The target is a DUF3598 domain-containing protein from Nostocales.

Target sequence: MSKQLSDFQVFPKHIGTWSGYWIRIDANAQETDRFEAEVTQNIVDNQWLQTNTYHYADGRTVTNSFVGKVISNDEIEIEAVDVPTWANFTTIAREHGDSIIIFNVWNKATGKLFATEMINLVNNDNKYRTSQSFTEDGQLKGLMLIVEKRIS

Starting binder sequence: MTQEELMLKTMKEIEPVIQELKKETSDKKLIEKVAEKLVDKAARKHGFDPYIADMMVALILNK

Predicted complex (target, then binder):
């Protein structure tokens, strides 16, 4: 595959820094937690670079980093940096049309779908992410709603 | 301590608790719920990403 990530239809539109809130929802549709986070996304040397920085009520900030590599004309495979639990999962993100990215996470050991997330770029400065995650026996564990606005 | 070191330490602390619980009950939903609560508490304390926290639960339960 020779297509450059900078030539993808949707991924390049996400380049920048985004701020918003992440809302966890249980399998009974009840909000169980929310917090604020910033996400920085960039393309460098044909790789996806992403950092998530979480802000907690006690004043702590925590950053996790991710790297994605092109695996087809519309897909990247994402790995976490310094997150050993993520190494046990395969994460593939695919763009769709002009505004949608869907990523799926599979458990390498079992082959089962662990989570799926749709990311909708509503306009240049606003995006929503919605996800579902599953228990080991395939039942709905919970949902996530993420509301983000571009800040650069 | 790095996030990687905190995650591994957290796993090592929780795994034995879950293994002892498995000796006392065969209720898989209860075992999963307890693991979820223990990991959620650690995730709030250390700031683990929600997907990472859920991955930790899955890995603990598969031991």
């Amino acid at each position: 595959m020779s297509k450059q990530l900078s030539d993808f239809q949707v991924f390049p539109k996400h380049i920048g820094t985004w701020s918003g809130y992440w809302i966890r929802i249980d399998a009974n549709a009840q909000e169980t937690d929310r917090f604020e986070a910033e996400v920085t996304q960039n393309i460098v040397d044909n790789q996806w670079l992403q950092t998530n920085t979480y802000h907690y009520a006690d004043g702590r900030t925590v950053t996790n980093s991710f790297v994605g590599k092109v695996i087809s004309n519309d897909e990247i495979e994402i790995e976490a940096v310094d997150v050993p639990t993520w190494a046990n999962f395969t994460t593939i993100a695919r763009e769709h049309g002009d505004s949608i990215i869907i990523f799926n996470v599979w458990n390498k050991a079992t082959g089962k779908l662990f989570a799926t997330e749709m990311i909708n770029l509503v306009n240049n400065d606003n995006k929503y992410r919605t996800s579902q995650s599953f228990t080991e026996d395939g039942q709905l564990k919970g949902l996530m709603l993420i509301v983000e606005k571009r800040i650069s | 301590m790095t996030q990687e070191e905190l995650m591994l330490k957290t796993m090592k602390e929780i795994e034995p608790v879950i293994q002892e619980l498995k000796k006392e009950t065969s209720d898989k939903k209860l075992i999963e719920k307890v693991a979820e609560k223990l990991v959620d508490k650690a995730a709030r304390k250390h700031g683990f990403d929600p997907y990472i926290a859920d991955m930790m639960v899955a890995l603990i339960l598969n031991k």

All structures and effects on binding described here are computed predictions, not laboratory measurements.

## Design 1: Q3R

Gln3, in the binder's first helix, only grazes the target's Val62, Asn64 and Asp82. With Q3R, the predicted interaction is essentially unaffected. Arginine rests against Val62 and hydrogen-bonds to Asn64, but the binder loses a salt bridge to target Asp33 and packing against target Trp22 and Phe103. Gains and losses may cancel, and the starting design remains the incumbent, the best so far.

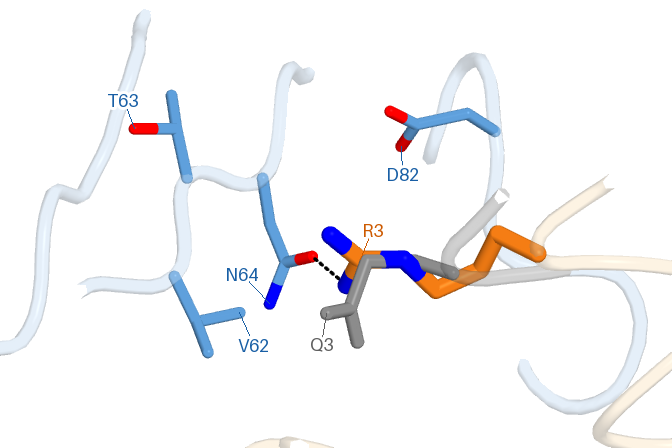
Q3R beside target Val62, Asn64 and Asp82, with the old side chain gray, the new one orange and target residues blue. Only one of the repeated predictions is pictured each time, with dashes for its possible hydrogen bonds; some don't hold up in repeat predictions, and the text doesn't count them.

## Design 2: D54E

Asp54, in the binder's third helix, lies against target Phe114 and forms a salt bridge with target Lys141. The computed verdict on D54E is neutral. Glutamate cannot be placed reliably, so its contacts offer no explanation, though keeping the negative charge may be enough. Asp54 stays.

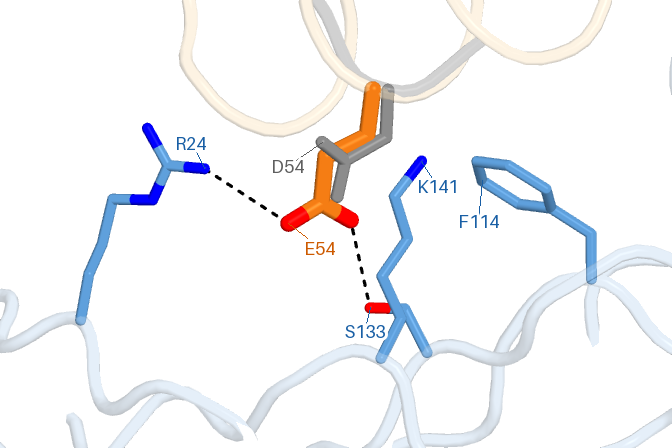
D54E among target Arg24, Phe114, Ser133 and Lys141.

## Design 3: I52N

Binder Ile52, also in helix 3, sits against the target's Val83 and Trp86. With I52N, the binder is expected to rank alongside the incumbent. Asparagine still touches Val83 and now hydrogen-bonds to Trp86, which plausibly makes up for the lost hydrophobic contact. The substitution is not kept.

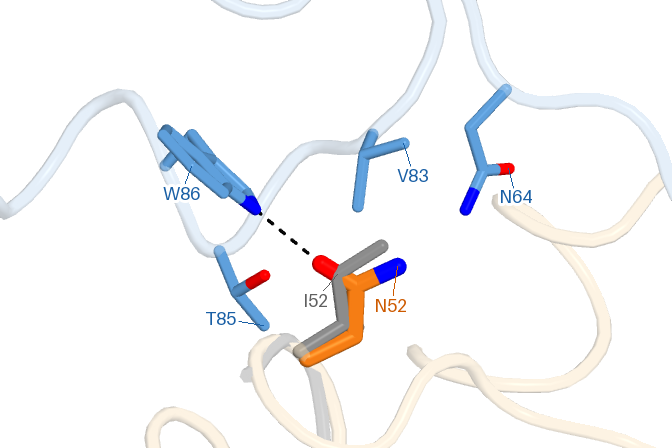
I52N near target Asn64, Val83, Thr85 and Trp86.

## Design 4: L59V

Further along the binder's third helix, Leu59 contacts target Thr85, Asn88 and Phe89. In the L59V variant, predicted recognition of the target is better, and this becomes the incumbent.

Valine keeps Thr85 and Asn88 but falls short of Phe89. Elsewhere, binder Met11 gains contact with target Thr85 and binder Tyr51 with target Ser131, while contacts from binder Glu32, Pro50 and Tyr51 to target Thr135, Trp22 and Trp86, respectively, disappear. The shorter side chain may let the helices settle more comfortably, though no single contact accounts for the gain.

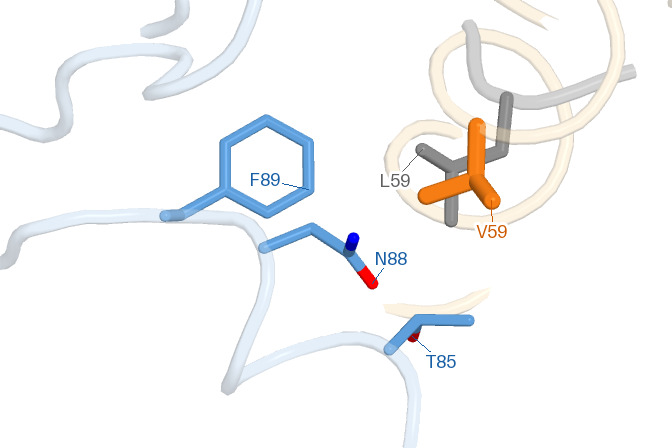
L59V facing target Thr85, Asn88 and Phe89.

## Design 5: Y51S

In the new incumbent, Tyr51 of helix 3 leans on target Trp22 and Ser131 and hydrogen-bonds to target Glu117 and Ser131. The modelled interaction is little changed by Y51S. Serine only brushes the target's Arg24, Phe114 and Met144. The binder also loses packing at Glu36 and Pro50, while its Met56 reaches target Thr85. The tyrosine apparently contributes less than its contacts suggest, but with nothing gained, it stays.

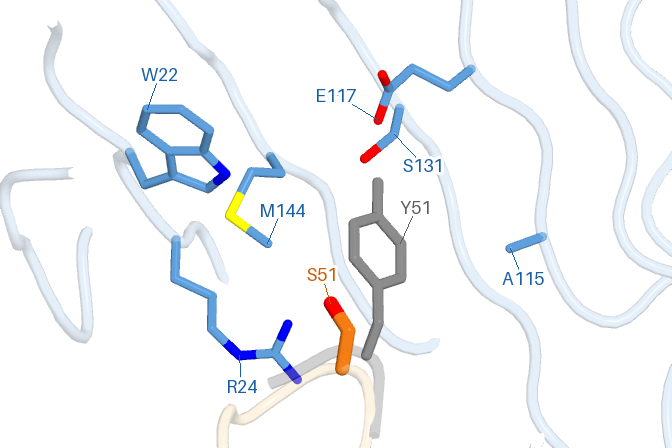
Y51S with target Trp22, Arg24, Glu117, Ser131 and Met144.

## Design 6: M55V

Met55, midway along the binder's third helix, nestles among the target's aromatic Trp86, Phe89 and Phe114. For M55V, the predicted effect on binding is strongly unfavorable. The valine's position is uncertain, but a short, beta-branched side chain probably cannot follow these rings as long, flexible methionine does. Met55 is retained.

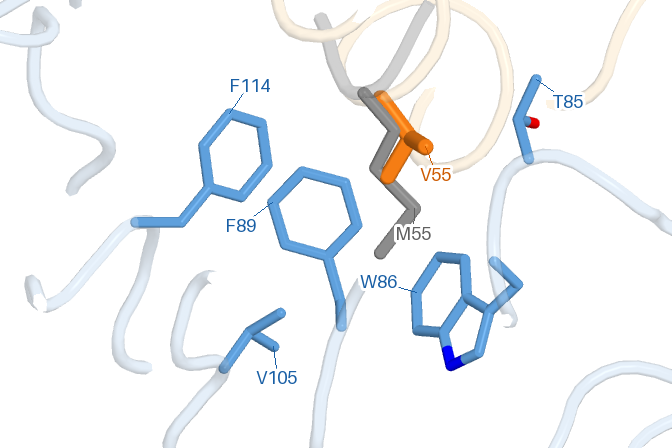
M55V amid target Trp86, Phe89 and Phe114.

## Design 7: E36N

Glu36, in the binder's second helix, lies along target Lys141 and forms a salt bridge with it. With E36N, the binder is predicted to rank above the incumbent and takes its place. Asparagine hydrogen-bonds to Lys141, and binder Glu32 regains contact with target Thr135. Giving up a salt bridge is not an obvious benefit, but exposed ion pairs are often worth little, and a shorter, neutral partner may cost less to desolvate and hold still.

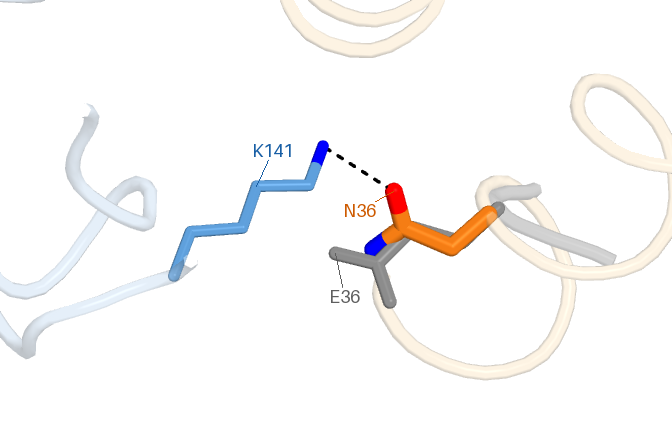
E36N next to target Lys141.

## Design 8: Q3N

In helix 1 of the incumbent, Gln3 rests on target Val62. Modelled recognition of the target is intact in the Q3N variant, but no better. Asparagine makes the same contact, suggesting that the extra methylene matters little. Gln3 stays.

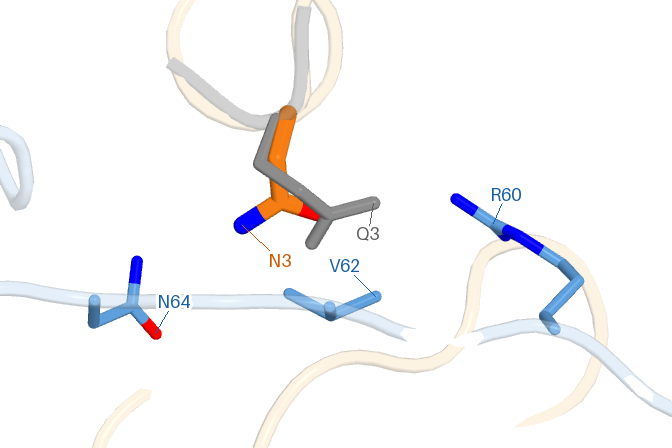
Q3N near target Arg60, Val62 and Asn64.

## Design 9: M7I

One turn along that helix, binder Met7 touches target Val83. The computed interaction neither benefits nor suffers from M7I. Isoleucine covers both Val83 and neighboring Pro84, binder Val59 reaches target Phe89, and binder Tyr51 loses its packing on target Ser131. Either hydrophobic residue seems adequate for this patch, and the incumbent stands.

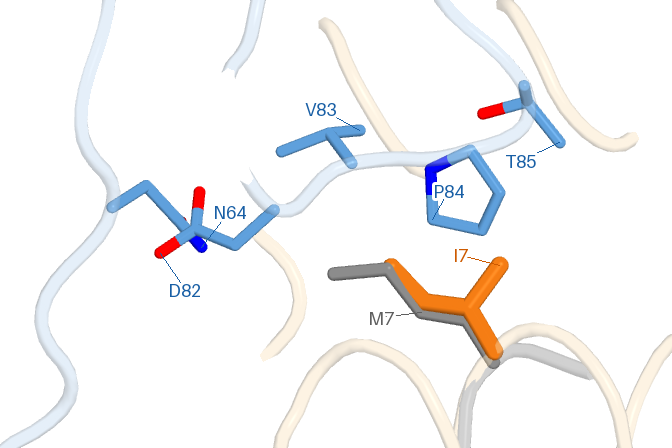
M7I against target Val83 and Pro84.

## Design 10: D40S

Asp40, in the binder's second helix, makes only glancing contact with target Arg24. The prediction for D40S comes out neutral. Serine finds no lasting partner on the target, and although binder Val59 again reaches target Phe89, position 40 looks peripheral. The substitution is dropped.

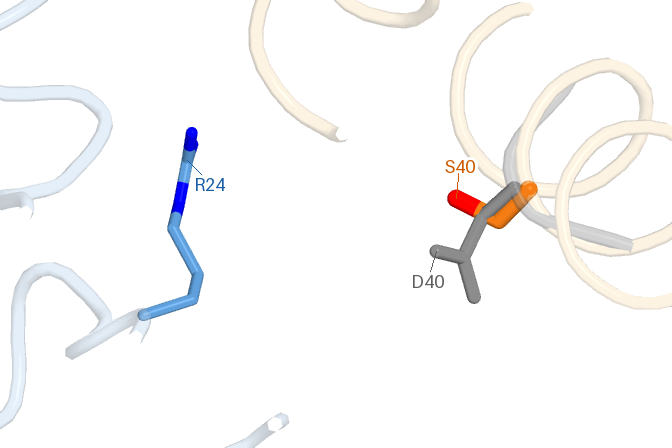
D40S and target Arg24.

## Design 11: G47E

Gly47 sits in the loop between the binder's second and third helices, making a backbone hydrogen bond to target Tyr56. With G47E, the binder is expected to rank below the incumbent.

Glutamate keeps that bond, lies against Tyr56 and forms a salt bridge with target Arg60, but it also brings its charge close to target Asp58. Repulsion, or the loss of glycine's backbone freedom, may outweigh the added contacts. Gly47 is kept.

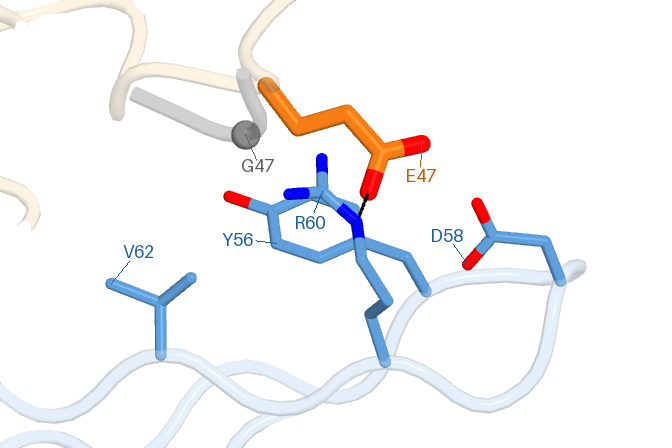
G47E beside target Tyr56, Asp58 and Arg60.

## Design 12: P50Y

Pro50 opens the binder's third helix and contacts target Arg24, Phe35 and Met144. In the P50Y variant, predicted recognition is poorer. Tyrosine holds Arg24 and Met144 but loses Phe35, and binder Ala58 comes away from target Phe114. The bulky ring may displace a helix that compact proline both starts and seats well. Pro50 remains.

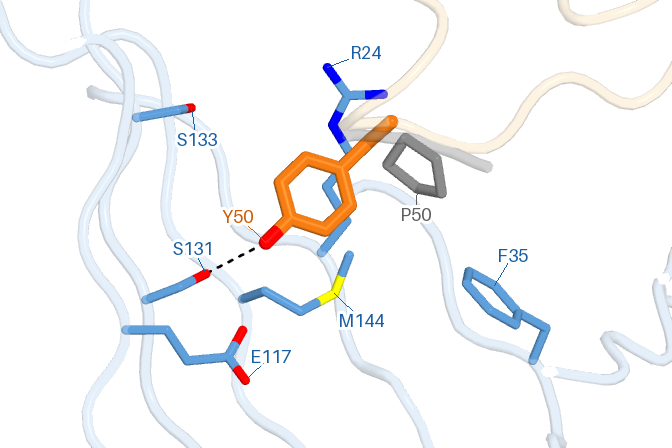
P50Y among target Arg24, Phe35 and Met144.

## Design 13: K45R

At the end of the binder's second helix, Lys45 makes a backbone hydrogen bond to target Arg60. The modelled interaction is about the same with K45R. Arginine preserves the bond, as one would expect for a main-chain contact, which probably explains the indifference. The incumbent is unchanged.

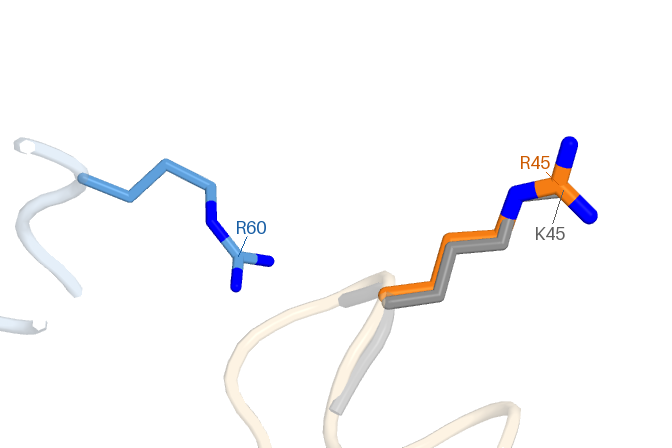
K45R alongside target Arg60.

## Design 14: M55W

Binder Met55 still occupies the cluster formed by target Trp86, Phe89 and Phe114. The computed call on M55W is strongly unfavorable. Tryptophan takes up no well-defined position, and its rigid ring may simply be too large. Since valine also fares badly, the site appears to select for shape beyond hydrophobicity. Methionine stays.

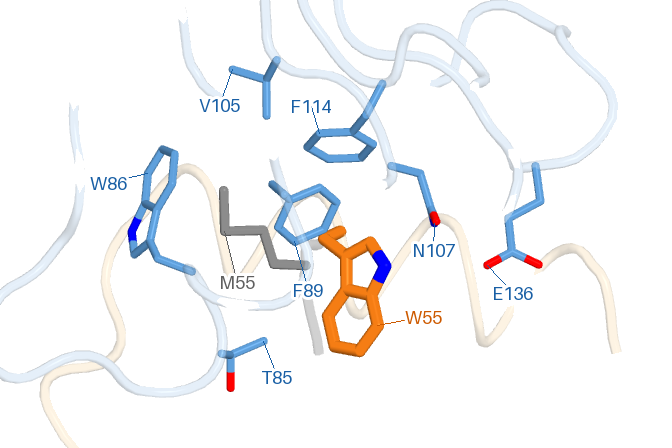
M55W with target Trp86, Phe89, Val105 and Phe114.

## Design 15: D49E

Asp49, in the binder loop just before helix 3, touches target Tyr54 and hydrogen-bonds to it. With D49E, the binder is predicted to rank far above the incumbent and replaces it.

Glutamate gives up that hydrogen bond, but lies against both Tyr54 and target Trp22 and makes a backbone hydrogen bond to target Tyr56. Helix 3 adjusts too: binder Asp54 gains a hydrogen bond to target Ser133, binder Val59 meets target Phe89, and binder Tyr51 trades its bond to target Glu117 for contact with target Ala115. The extra methylene probably lets the side chain span the aromatic surface and helps seat the adjoining helix.

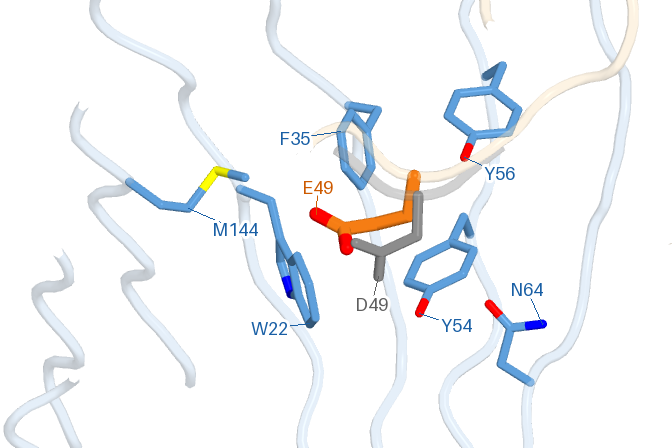
D49E near target Trp22, Tyr54 and Tyr56.

## Design 16: Q3N

With Glu49 now in the binder, its Gln3 still lies on target Val62. Predicted recognition in this Q3N variant matches the incumbent's. Asparagine again keeps the contact, so the altered loop seems to place no new demand on position 3. The substitution is not carried forward.

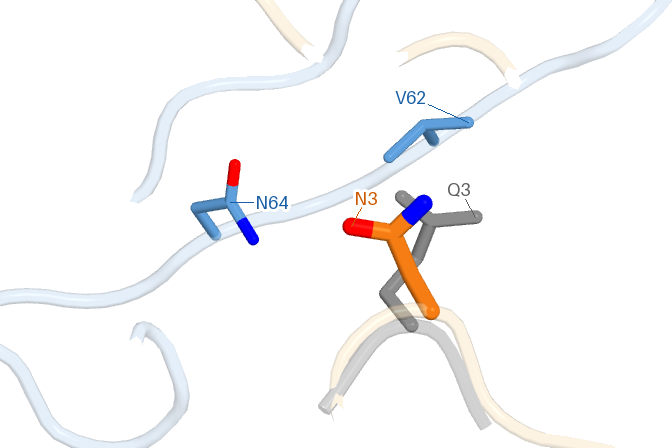
Q3N beside target Val62 and Asn64.

## Design 17: Y51L

Tyr51 in the binder's third helix now packs only against target Ala115. The computed interaction is essentially unaffected by Y51L. Leucine contacts target Trp86 and Phe114 instead. Together with the serine result, this suggests that the position tolerates quite different side chains despite facing the target. Tyrosine is retained.

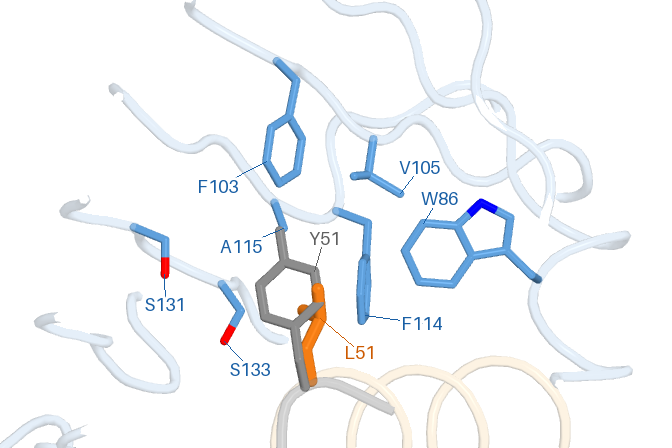
Y51L among target Trp86, Phe114 and Ala115.

## Design 18: M55I

In this incumbent too, Met55 contacts target Trp86, Phe89 and Phe114. The predicted effect of M55I on binding is unfavorable. Isoleucine keeps those partners and adds target Thr85. The binder's Ile52 and Met56 also gain contacts, while its Met7 loses target Pro84.

The contacts alone do not explain the decline. Isoleucine, branched like valine, may touch the rings without fitting between them as well as methionine, which stays.

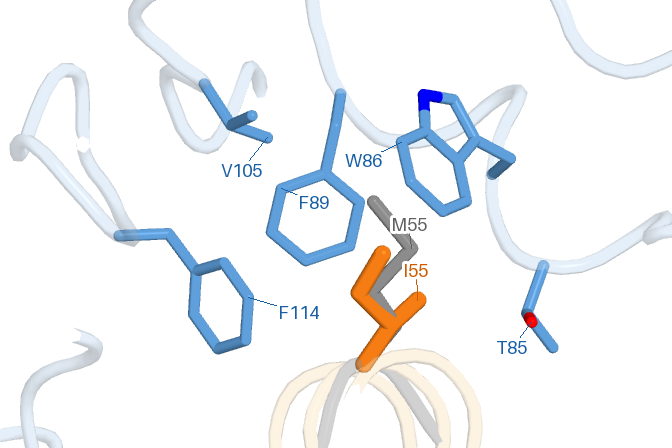
M55I facing target Thr85, Trp86, Phe89 and Phe114.

## Design 19: E32N

Glu32, in the binder's second helix, lies against Thr135 and Glu136 in a target loop and hydrogen-bonds to the Glu136 backbone. With E32N, the binder is expected to rank level with the incumbent. Asparagine makes no persistent target contact, so the lost interactions are probably worth little, perhaps because they bring two acidic residues together. Glu32 is kept.

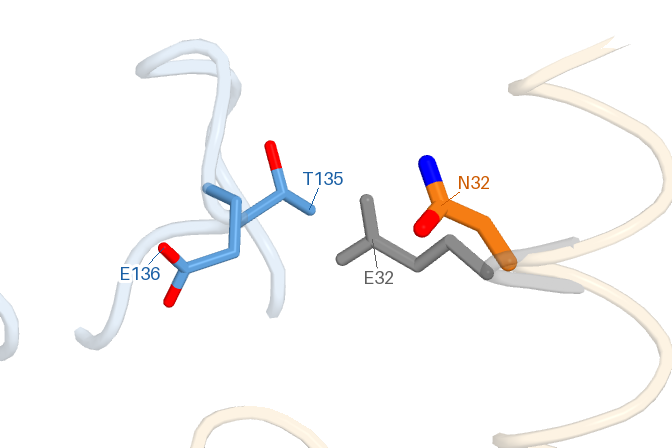
E32N near target Thr135 and Glu136.

## The resulting binder

The best design overall carries L59V, E36N and D49E. It is predicted to bind far better than the start, and its interface is modelled with confidence.

Final sequence: MTQEELMLKTMKEIEPVIQELKKETSDKKLIEKVANKLVDKAARKHGFEPYIADMMVAVILNK

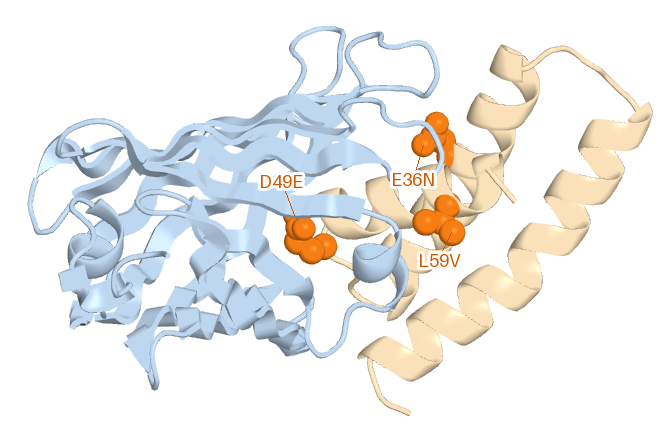
The final complex, with the target pale blue, the binder pale orange and the side chains from E36N, D49E and L59V as orange spheres.

## What this target wants

The predictions favor an interface carried by the binder's third helix and the loop before it. The clearest preference is for flexible, unbranched methionine at position 55, among target Trp86, Phe89 and Phe114. Glutamate is much preferred to aspartate at binder position 49, reaching target Trp22 as well as Tyr54. Compact residues suit both ends of the helix: proline at 50 against target Phe35 and Met144, and valine at 59 against target Thr85, Asn88 and Phe89. Target Lys141 is well served by a neutral asparagine at binder position 36, alongside a salt bridge from binder Asp54.

Binder positions 3, 7, 32, 40, 45, 51, 52 and 54 accept the substitutions tried without predicted benefit. The predictions argue against beta-branched or bulky aromatic residues at 55, a large ring at 50, and replacing Gly47 with an acidic residue close to target Asp58, even when a substitution appears to add contacts.